Q: The target is the extradiol ring-cleavage dioxygenase LigAB LigA subunit domain-containing protein from Ktedonobacteria.

Target sequence: MSWKMINRILGLASVNQNFRQQLQRDPRATLEAYGFELTSEELEAICSYASLPFLQFCRRLMEDFGQDETIQ

Starting antibody Fv, numbered sequentially along each chain: VH: QVQLVQSGAEVKKPGSSVKVSCKASGYTDGDFVFNWVRQAPGQGLEWIGQILPDFGFKNYNAKFQGRVTITVDKSTTTAYMELSSLRSEDTAVYFCAGAPIPEDDELRTYWGQGTTVTVSS VL: DIQMTQSPSSLSASVGDRVTITCKASQDISNLLAWYQQKPGKAPKFLIYYANKLSWGVPDRFSGSGSGTDFTLTISSLQPEDFATYFCQQYIMFPLTFGQGTKLEIK

Computed backbone of the complex, before any changes:
Amino acid sequence: MSWKMINRILGLASVNQNFRQQLQRDPRATLEAYGFELTSEELEAICSYASLPFLQFCRRLMEDFGQDETIQ
Amino acid sequence: QVQLVQSGAEVKKPGSSVKVSCKASGYTDGDFVFNWVRQAPGQGLEWIGQILPDFGFKNYNAKFQGRVTITVDKSTTTAYMELSSLRSEDTAVYFCAGAPIPEDDELRTYWGQGTTVTVSS
Amino acid sequence: DIQMTQSPSSLSASVGDRVTITCKASQDISNLLAWYQQKPGKAPKFLIYYANKLSWGVPDRFSGSGSGTDFTLTISSLQPEDFATYFCQQYIMFPLTFGQGTKLEIK
Repeated sequence: MSWKMINRILGLASVNQNFRQQLQRDPRATLEAYGFELTSEELEAICSYASLPFLQFCRRLMEDFGQDETIQ
Repeated sequence: QVQLVQSGAEVKKPGSSVKVSCKASGYTDGDFVFNWVRQAPGQGLEWIGQILPDFGFKNYNAKFQGRVTITVDKSTTTAYMELSSLRSEDTAVYFCAGAPIPEDDELRTYWGQGTTVTVSS
Repeated sequence: DIQMTQSPSSLSASVGDRVTITCKASQDISNLLAWYQQKPGKAPKFLIYYANKLSWGVPDRFSGSGSGTDFTLTISSLQPEDFATYFCQQYIMFPLTFGQGTKLEIK
């Protein structure tokens, strides 16, 4: 369930530059405004990586949460 | 110059599957996003899903969840879209569309030529 | 899902005419709207992004405006190659959704 949410966040950020920039500047407010529901672990990981360049940000999150693509 | 070339037209029976390919040339960087879009005859465009090759993450339109699989072969820069349990309403032209993740304000979107899939008994 | 509604569904015009096509979103999409041109048997061609920015190689007779829920594509002086179907598309949220199209025909 949470893995699917991380996929949606990163996929949206790849096509929506406003969301991408807002997410990296203020992840908590941006995720709340877009209505994304995350575990505390996922939210903390996003916040801790937000200062990384976007591609590194994506890579770190996929390493943390991207192990099982069969979960929907 | 980026070019997307899709596989040829397919005629399928209901209940079968189709796998359409989309080869990108002139762009091999891993920050490219593939999207799949379809257009039924006389109808508008419908987004099917996306894949980002370097990260392995995929997003599907819920309408197709459970019937569609989008994959990529990074070595050939080729995306695939497989749609299963085909029905007559799946008859459409299937397009791949690709874009680099923009580092500036300029968006670039490239389209394949389309692949006609006809589902008939 | 965000519904995109275009009007008119079809339009007849002559070469040299000024043409206006509208697109309404079912909710606020800010300026995250694209316009596409599609000719029969061809893939869509990317025209405009961010509601008003012309894609590379698009003639300046094309312009876009709007923000929020109401958007407009304008062709200032219609050329023979502009007879096509035009689609708007929102990209603020998944699923990405398109308008049903506006067919622009020669009068």

A: All structures and binding effects here are computed and would need experiments to confirm them.

Q: What does VH Asp31→Lys do in CDR-H1?

A: Predicted binding is about the same. Lysine rests against target Leu55 as aspartate does, so charge seems to matter little here. VH Leu52 and Ile101 lose contact with target Ser14.

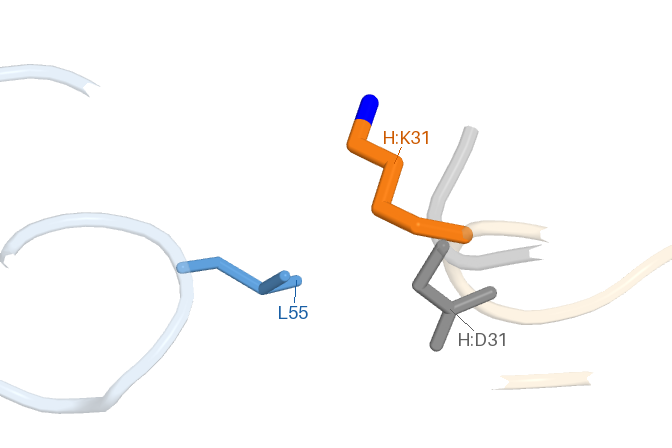
VH Asp31→Lys beside target Leu55, with the old side chain gray, the new one orange and target residues blue. Here and below, any dashes link polar atoms that lie close in one sampled model; a bond that most other predictions lack is treated as absent in the text.

Q: And VH Gly56→Leu, in CDR-H2?

A: It makes no clear predicted difference. Glycine has no steady contact, and leucine only grazes target Met62, probably burying too little surface to help.

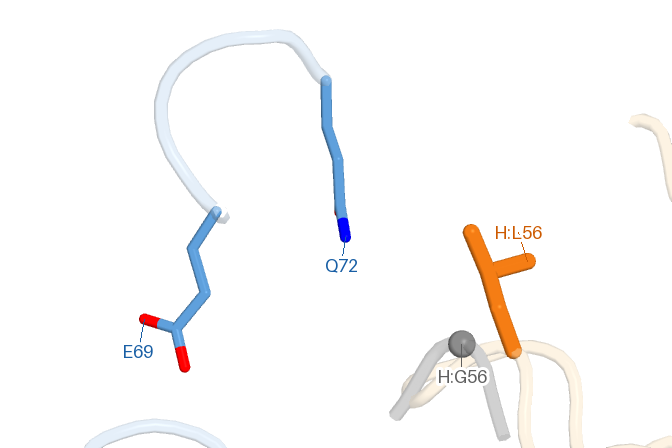
VH Gly56→Leu with target Glu69 and Gln72.

Q: How does VL Tyr50→Lys fare in CDR-L2?

A: Predicted binding holds steady. Tyrosine's hydrogen bond to target Gln17 goes, and lysine merely brushes Gln17 and Asn18. The backbone of VH Asp105 gains a hydrogen bond to Gln17, which may compensate.

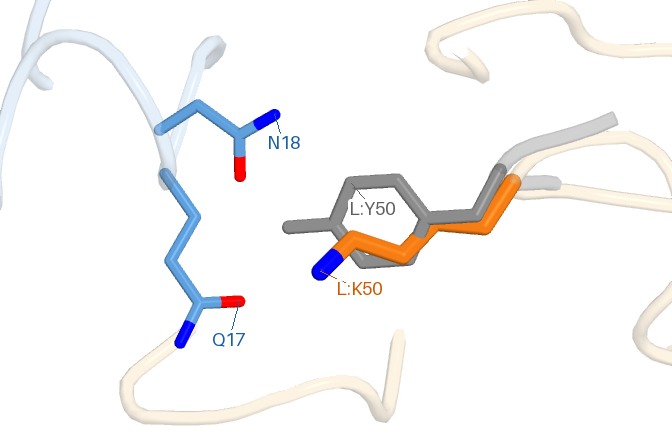
VL Tyr50→Lys with target Gln17 and Asn18.

Q: What about VH Asp31→Asn?

A: No change in binding is predicted. The neutral amide keeps the contact with target Leu55, again suggesting that the charge is dispensable.

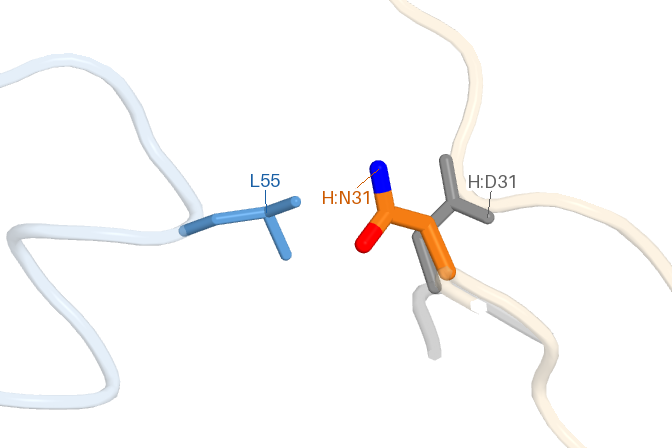
VH Asp31→Asn with target Leu55.

Q: What comes of VH Asp105→Ser in CDR-H3?

A: The mutant is predicted to bind about as well. Both side chains only skim target Gln17. VL Tyr50 trades its hydrogen bond to Gln17 for packing against target Asn18.

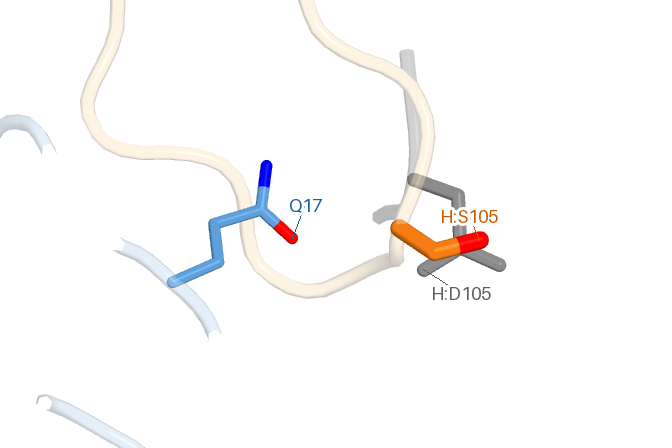
VH Asp105→Ser with target Gln17.

Q: And VH Ile101→Leu, in the same loop?

A: Predicted binding stays level. Leucine keeps target Ser14 but swaps Phe54 for Leu55, which VH Asp31 stops touching, while VH Pro102 picks up Ser14. Moving the branch seems just to redistribute the packing.

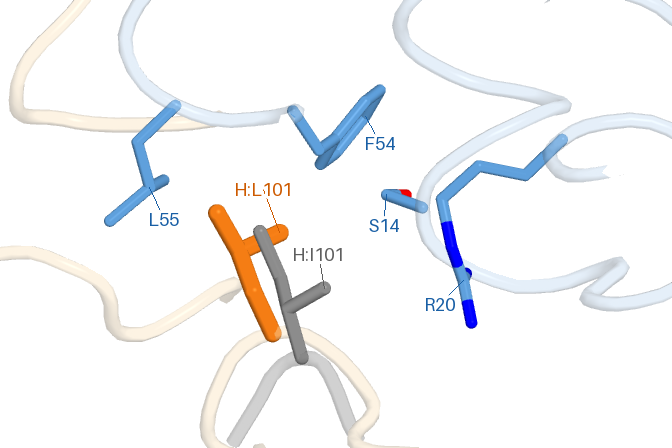
VH Ile101→Leu with target Ser14, Arg20, Phe54 and Leu55.

Q: What does VL Ile92→His do in CDR-L3?

A: It is predicted to strengthen binding, and becomes the running best. Histidine keeps the position's backbone hydrogen bond to target Asn16 and adds packing against Tyr34, plausibly because a flat ring suits that aromatic neighbor. VL Leu32 and Tyr50 also gain packing on target Asn16 and Gln17 respectively, though VH Leu52 slips from Ser14.

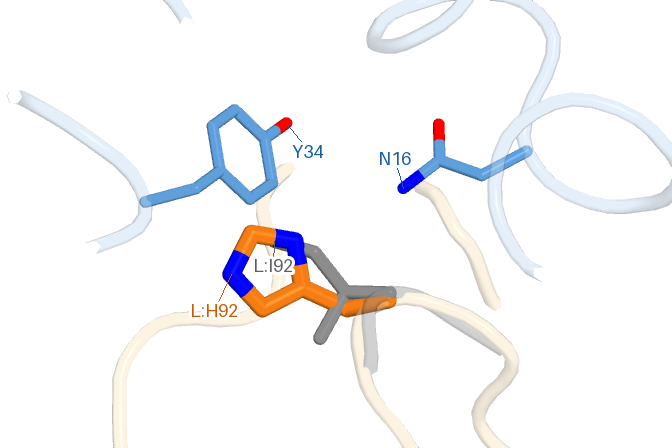
VL Ile92→His with target Asn16 and Tyr34.

Q: On that background, what about VH Asp31→Ser?

A: There is no clear predicted gain or loss. Even little serine reaches target Leu55, so the position appears tolerant of size as well as charge.

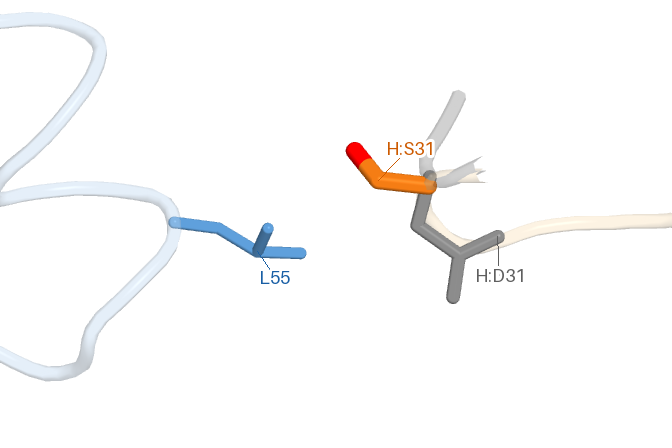
VH Asp31→Ser with target Leu55.

Q: How does VL Leu32→Gln fare in CDR-L1?

A: This mutant is predicted to bind more tightly and is the new running best. Glutamine retains leucine's packing against target Asn16 and Asn18 and adds a hydrogen bond to the backbone of Gln17. An amide probably suits this polar stretch because it can pair with groups that leucine can only cover.

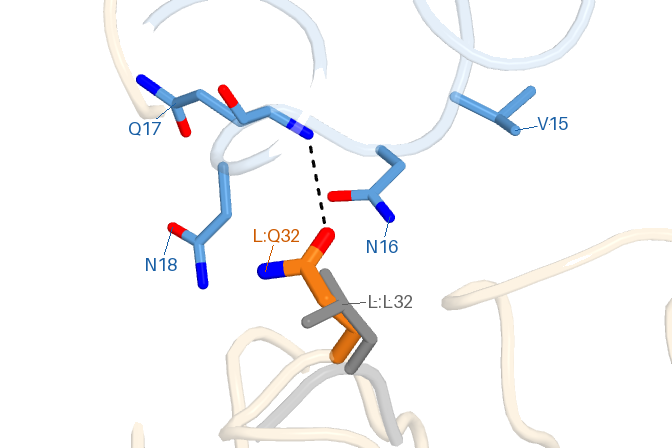
VL Leu32→Gln with target Val15, Asn16, Gln17 and Asn18.

Q: What about VL Met93→Arg/Phe94→Leu, both in CDR-L3?

A: Together they leave predicted binding about where it is, and the pair is not kept. Arginine packs against target Tyr34, as methionine does, and adds a hydrogen bond to its backbone. Leucine keeps target Gly11 and Leu12 but loses Arg8. Other contacts come and go, and this mutant alone cannot separate the two edits.

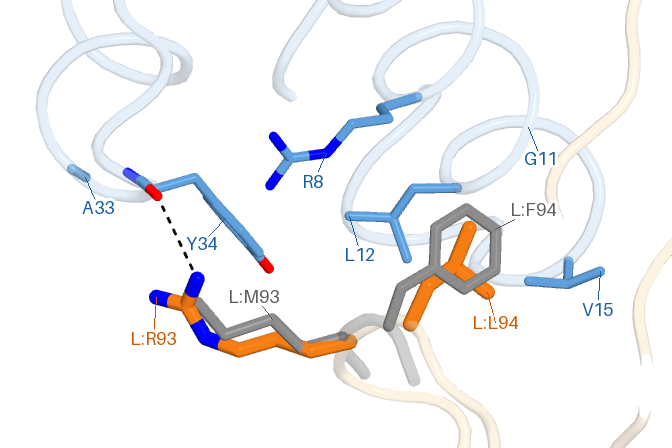
VL Met93→Arg/Phe94→Leu with target Arg8, Gly11, Leu12 and Tyr34.

Q: And VH Leu52→Ile, in CDR-H2?

A: Predicted binding is essentially unchanged. Leucine grazes target Ser14, and isoleucine grazes Leu10, Gly11 and Ser14, so neither packs firmly. VH Gln50 loses contact with Gly11.

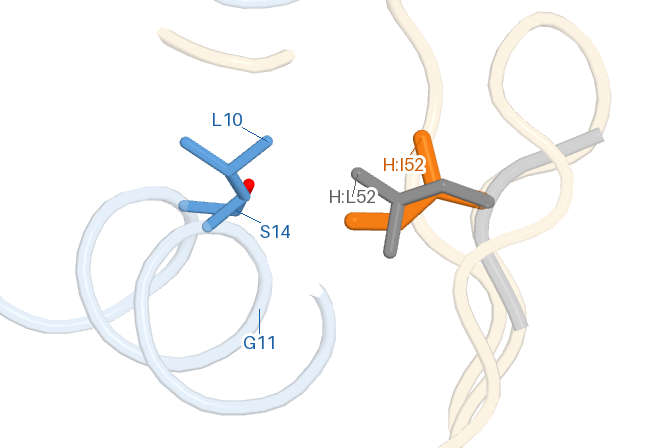
VH Leu52→Ile with target Leu10, Gly11 and Ser14.

Q: What does VH Asn59→Tyr do in that loop?

A: It is predicted to weaken binding. Asparagine hydrogen-bonds to the backbone of target Asn7 and Arg8, whereas tyrosine only packs against Arg8. VH Tyr60 also loses its backbone hydrogen bond to Arg8, and VH Gln50 its contact with Gly11. A new bond from the VH Lys58 backbone to Asn7 apparently cannot make up for the compact amide.

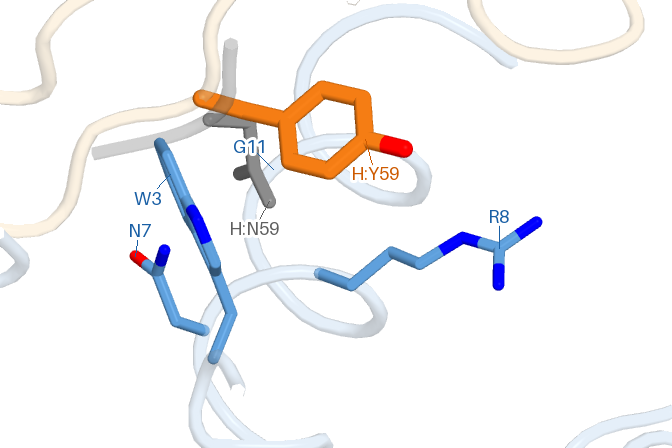
VH Asn59→Tyr with target Trp3, Asn7, Arg8 and Gly11.

Q: What about VL Phe94→Leu alone?

A: It gives a predicted gain and becomes the running best. Leucine again holds target Gly11 and Leu12 and gives up Arg8. As in the double mutant, VH Pro102 gains packing on target Gln17 and VL Tyr91 a backbone hydrogen bond to Asn16, while contacts from VH Phe55 to Met62, VH Tyr60 to Arg8 and VL Ser30 to Asn18 disappear.

The smaller side chain may let the loops settle better. The comparison also implies that VL Arg93 cancels the benefit despite its extra hydrogen bond, for reasons the contacts don't reveal.

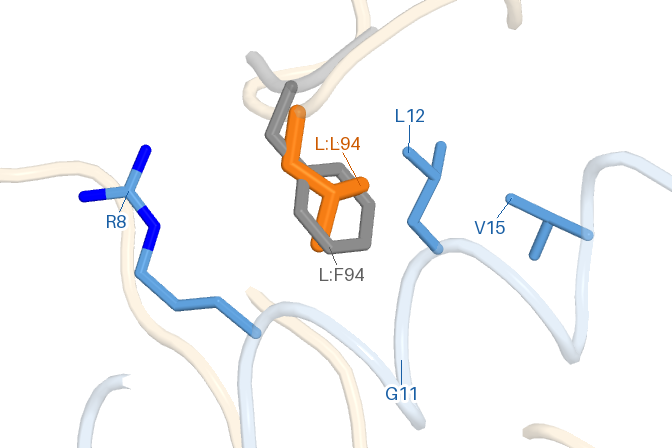
VL Phe94→Leu with target Arg8, Gly11, Leu12 and Val15.

Q: How does VL His92→Tyr fare?

A: It is predicted to bind about equally well, so histidine stays. Tyrosine preserves both the backbone hydrogen bond to target Asn16 and the packing against Tyr34, consistent with either ring serving here.

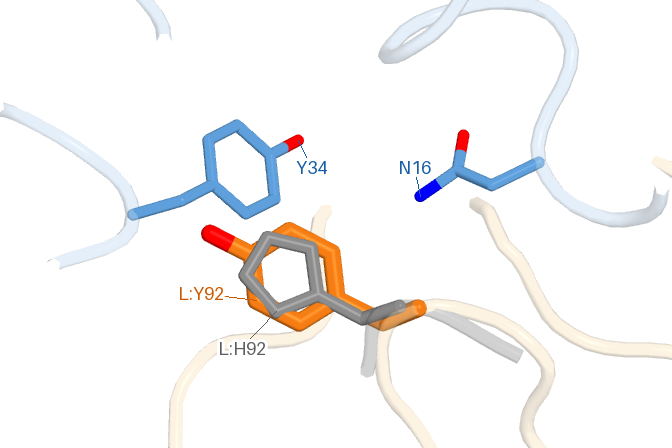
VL His92→Tyr with target Asn16 and Tyr34.

Q: And VH Gly56→Ser?

A: This mutant is predicted to bind more weakly. Neither residue touches the target steadily, and the only contact change is that VL Met93 gains packing on target Tyr34. The contacts leave the loss unexplained.

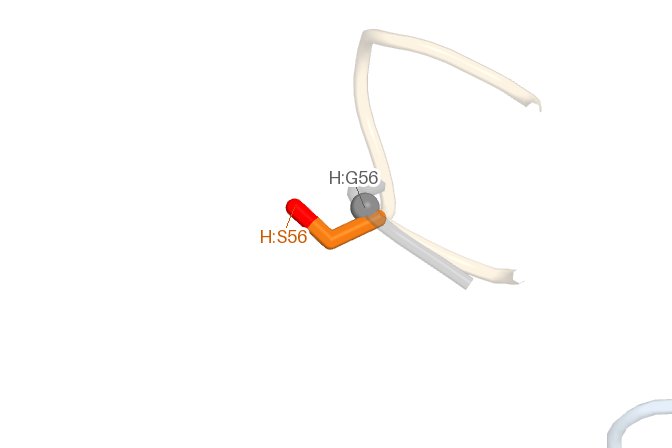
VH Gly56→Ser, with no target residue near enough to draw.

Q: What about VH Gly56→Tyr?

A: Predicted binding matches the running best, which keeps glycine. Tyrosine reaches target Leu55 and Cys58, but VH Phe57 loses Met62 and VL Tyr91 loses its hydrogen bond to Asn16, perhaps evening things out. With leucine and tyrosine both tolerated, serine's result is hard to blame simply on losing glycine.

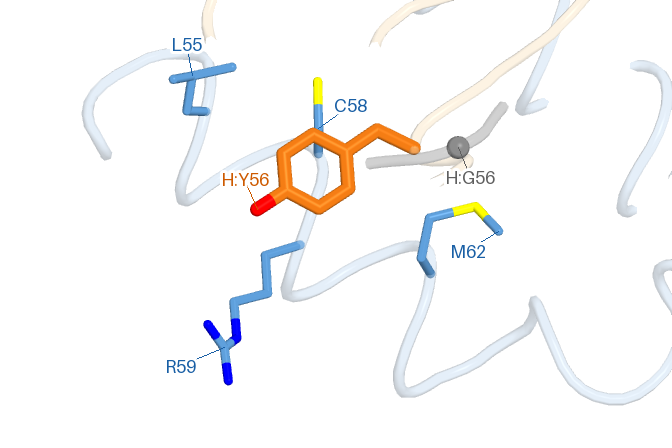
VH Gly56→Tyr with target Leu55, Cys58, Arg59 and Met62, the old binder overlaid on the new pose.

Q: What does VH Phe57→Tyr do next door?

A: The result is a predicted loss. The ring still packs against target Leu10 and Met62 but exchanges Gly11 for Asn7. The added hydroxyl gains no hydrogen bond to the target and may sit poorly on this largely nonpolar patch.

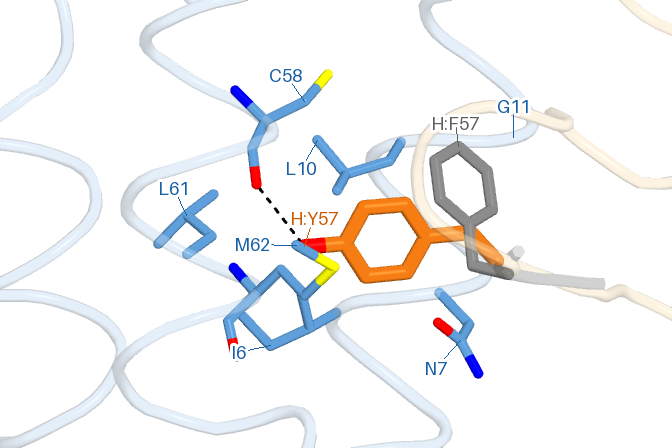
VH Phe57→Tyr with target Asn7, Leu10, Gly11 and Met62.

Q: And VH Phe57→Ile/VL Tyr91→Ser?

A: The pair is predicted to strengthen binding and becomes the running best. Isoleucine touches target Asn7, Leu10 and Met62, just as tyrosine does at VH 57, so those partners alone cannot explain the difference. Its smaller, nonpolar side chain may fit better.

Serine, in CDR-L3, gives up the backbone hydrogen bond to target Asn16 and only brushes Leu12, Val15 and Asn16. Meanwhile VL Ser30 regains its hydrogen bond to target Asn18, VL Tyr50 packs against Gln17 and VL Met93 against Tyr34. Neither edit appears alone, so neither can take the credit.

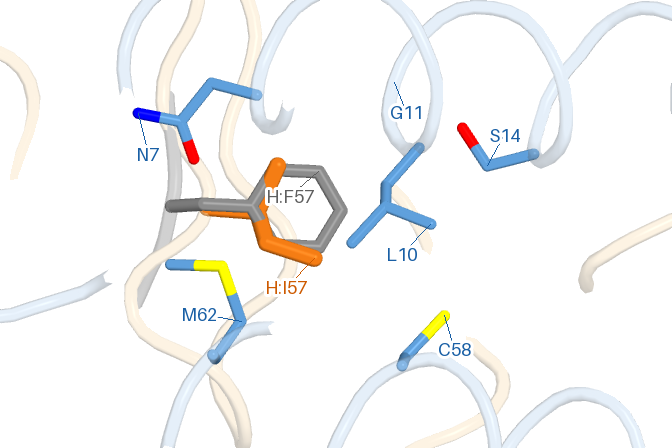
VH Phe57→Ile with target Asn7, Leu10, Gly11 and Met62.

Q: Which design is best overall?

A: That last mutant, carrying VH Phe57→Ile and VL Leu32→Gln/Tyr91→Ser/Ile92→His/Phe94→Leu. It is predicted to bind far more tightly than the starting design, with a confidently modelled interface.

Final sequence: VH: QVQLVQSGAEVKKPGSSVKVSCKASGYTDGDFVFNWVRQAPGQGLEWIGQILPDFGIKNYNAKFQGRVTITVDKSTTTAYMELSSLRSEDTAVYFCAGAPIPEDDELRTYWGQGTTVTVSS VL: DIQMTQSPSSLSASVGDRVTITCKASQDISNQLAWYQQKPGKAPKFLIYYANKLSWGVPDRFSGSGSGTDFTLTISSLQPEDFATYFCQQSHMLPLTFGQGTKLEIK

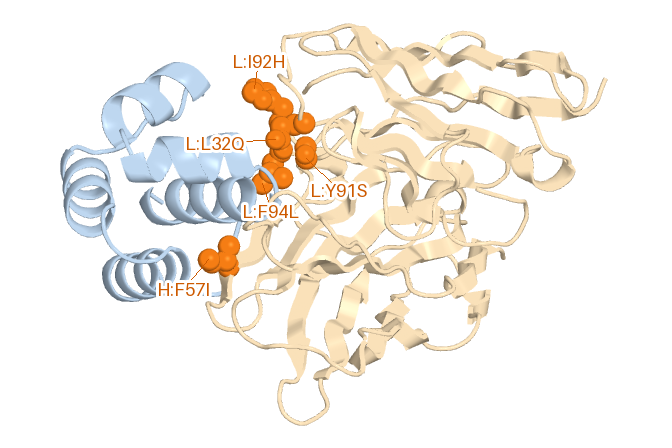
The final complex, with the target pale blue, the binder pale orange and side chains that differ from the start as orange spheres.

Q: What does this target want from a binder?

A: Along its helices, the predictions favor nonpolar side chains: VL Leu94 against target Gly11 and Leu12, and VH Ile57, supported only alongside VL Ser91, against Leu10 and Met62. VH Phe55 covers target Leu55, Cys58 and Arg59, and VH Ile101 covers Ser14, Arg20 and Phe54, with the VH Pro102 backbone hydrogen-bonding to Arg20. Beside target Tyr34, they favor a histidine or tyrosine ring at VL 92.

Polar sites appear to want polar partners. VH Asn59 bonds to the backbone of target Asn7 and Arg8, and VL Ser30 and Asn31 bond to Asn18. Glutamine is favored over leucine at VL 32, although the final model shows only its packing against target Asn16, without the bond to Gln17.

The predictions argue against tyrosine at VH 57 or 59, serine at VH 56, and arginine at VL 93 beside Leu94. The edits tried at VH 31, 52, 101 and 105 and VL 50 make little difference, and an added contact does not by itself mean tighter predicted binding.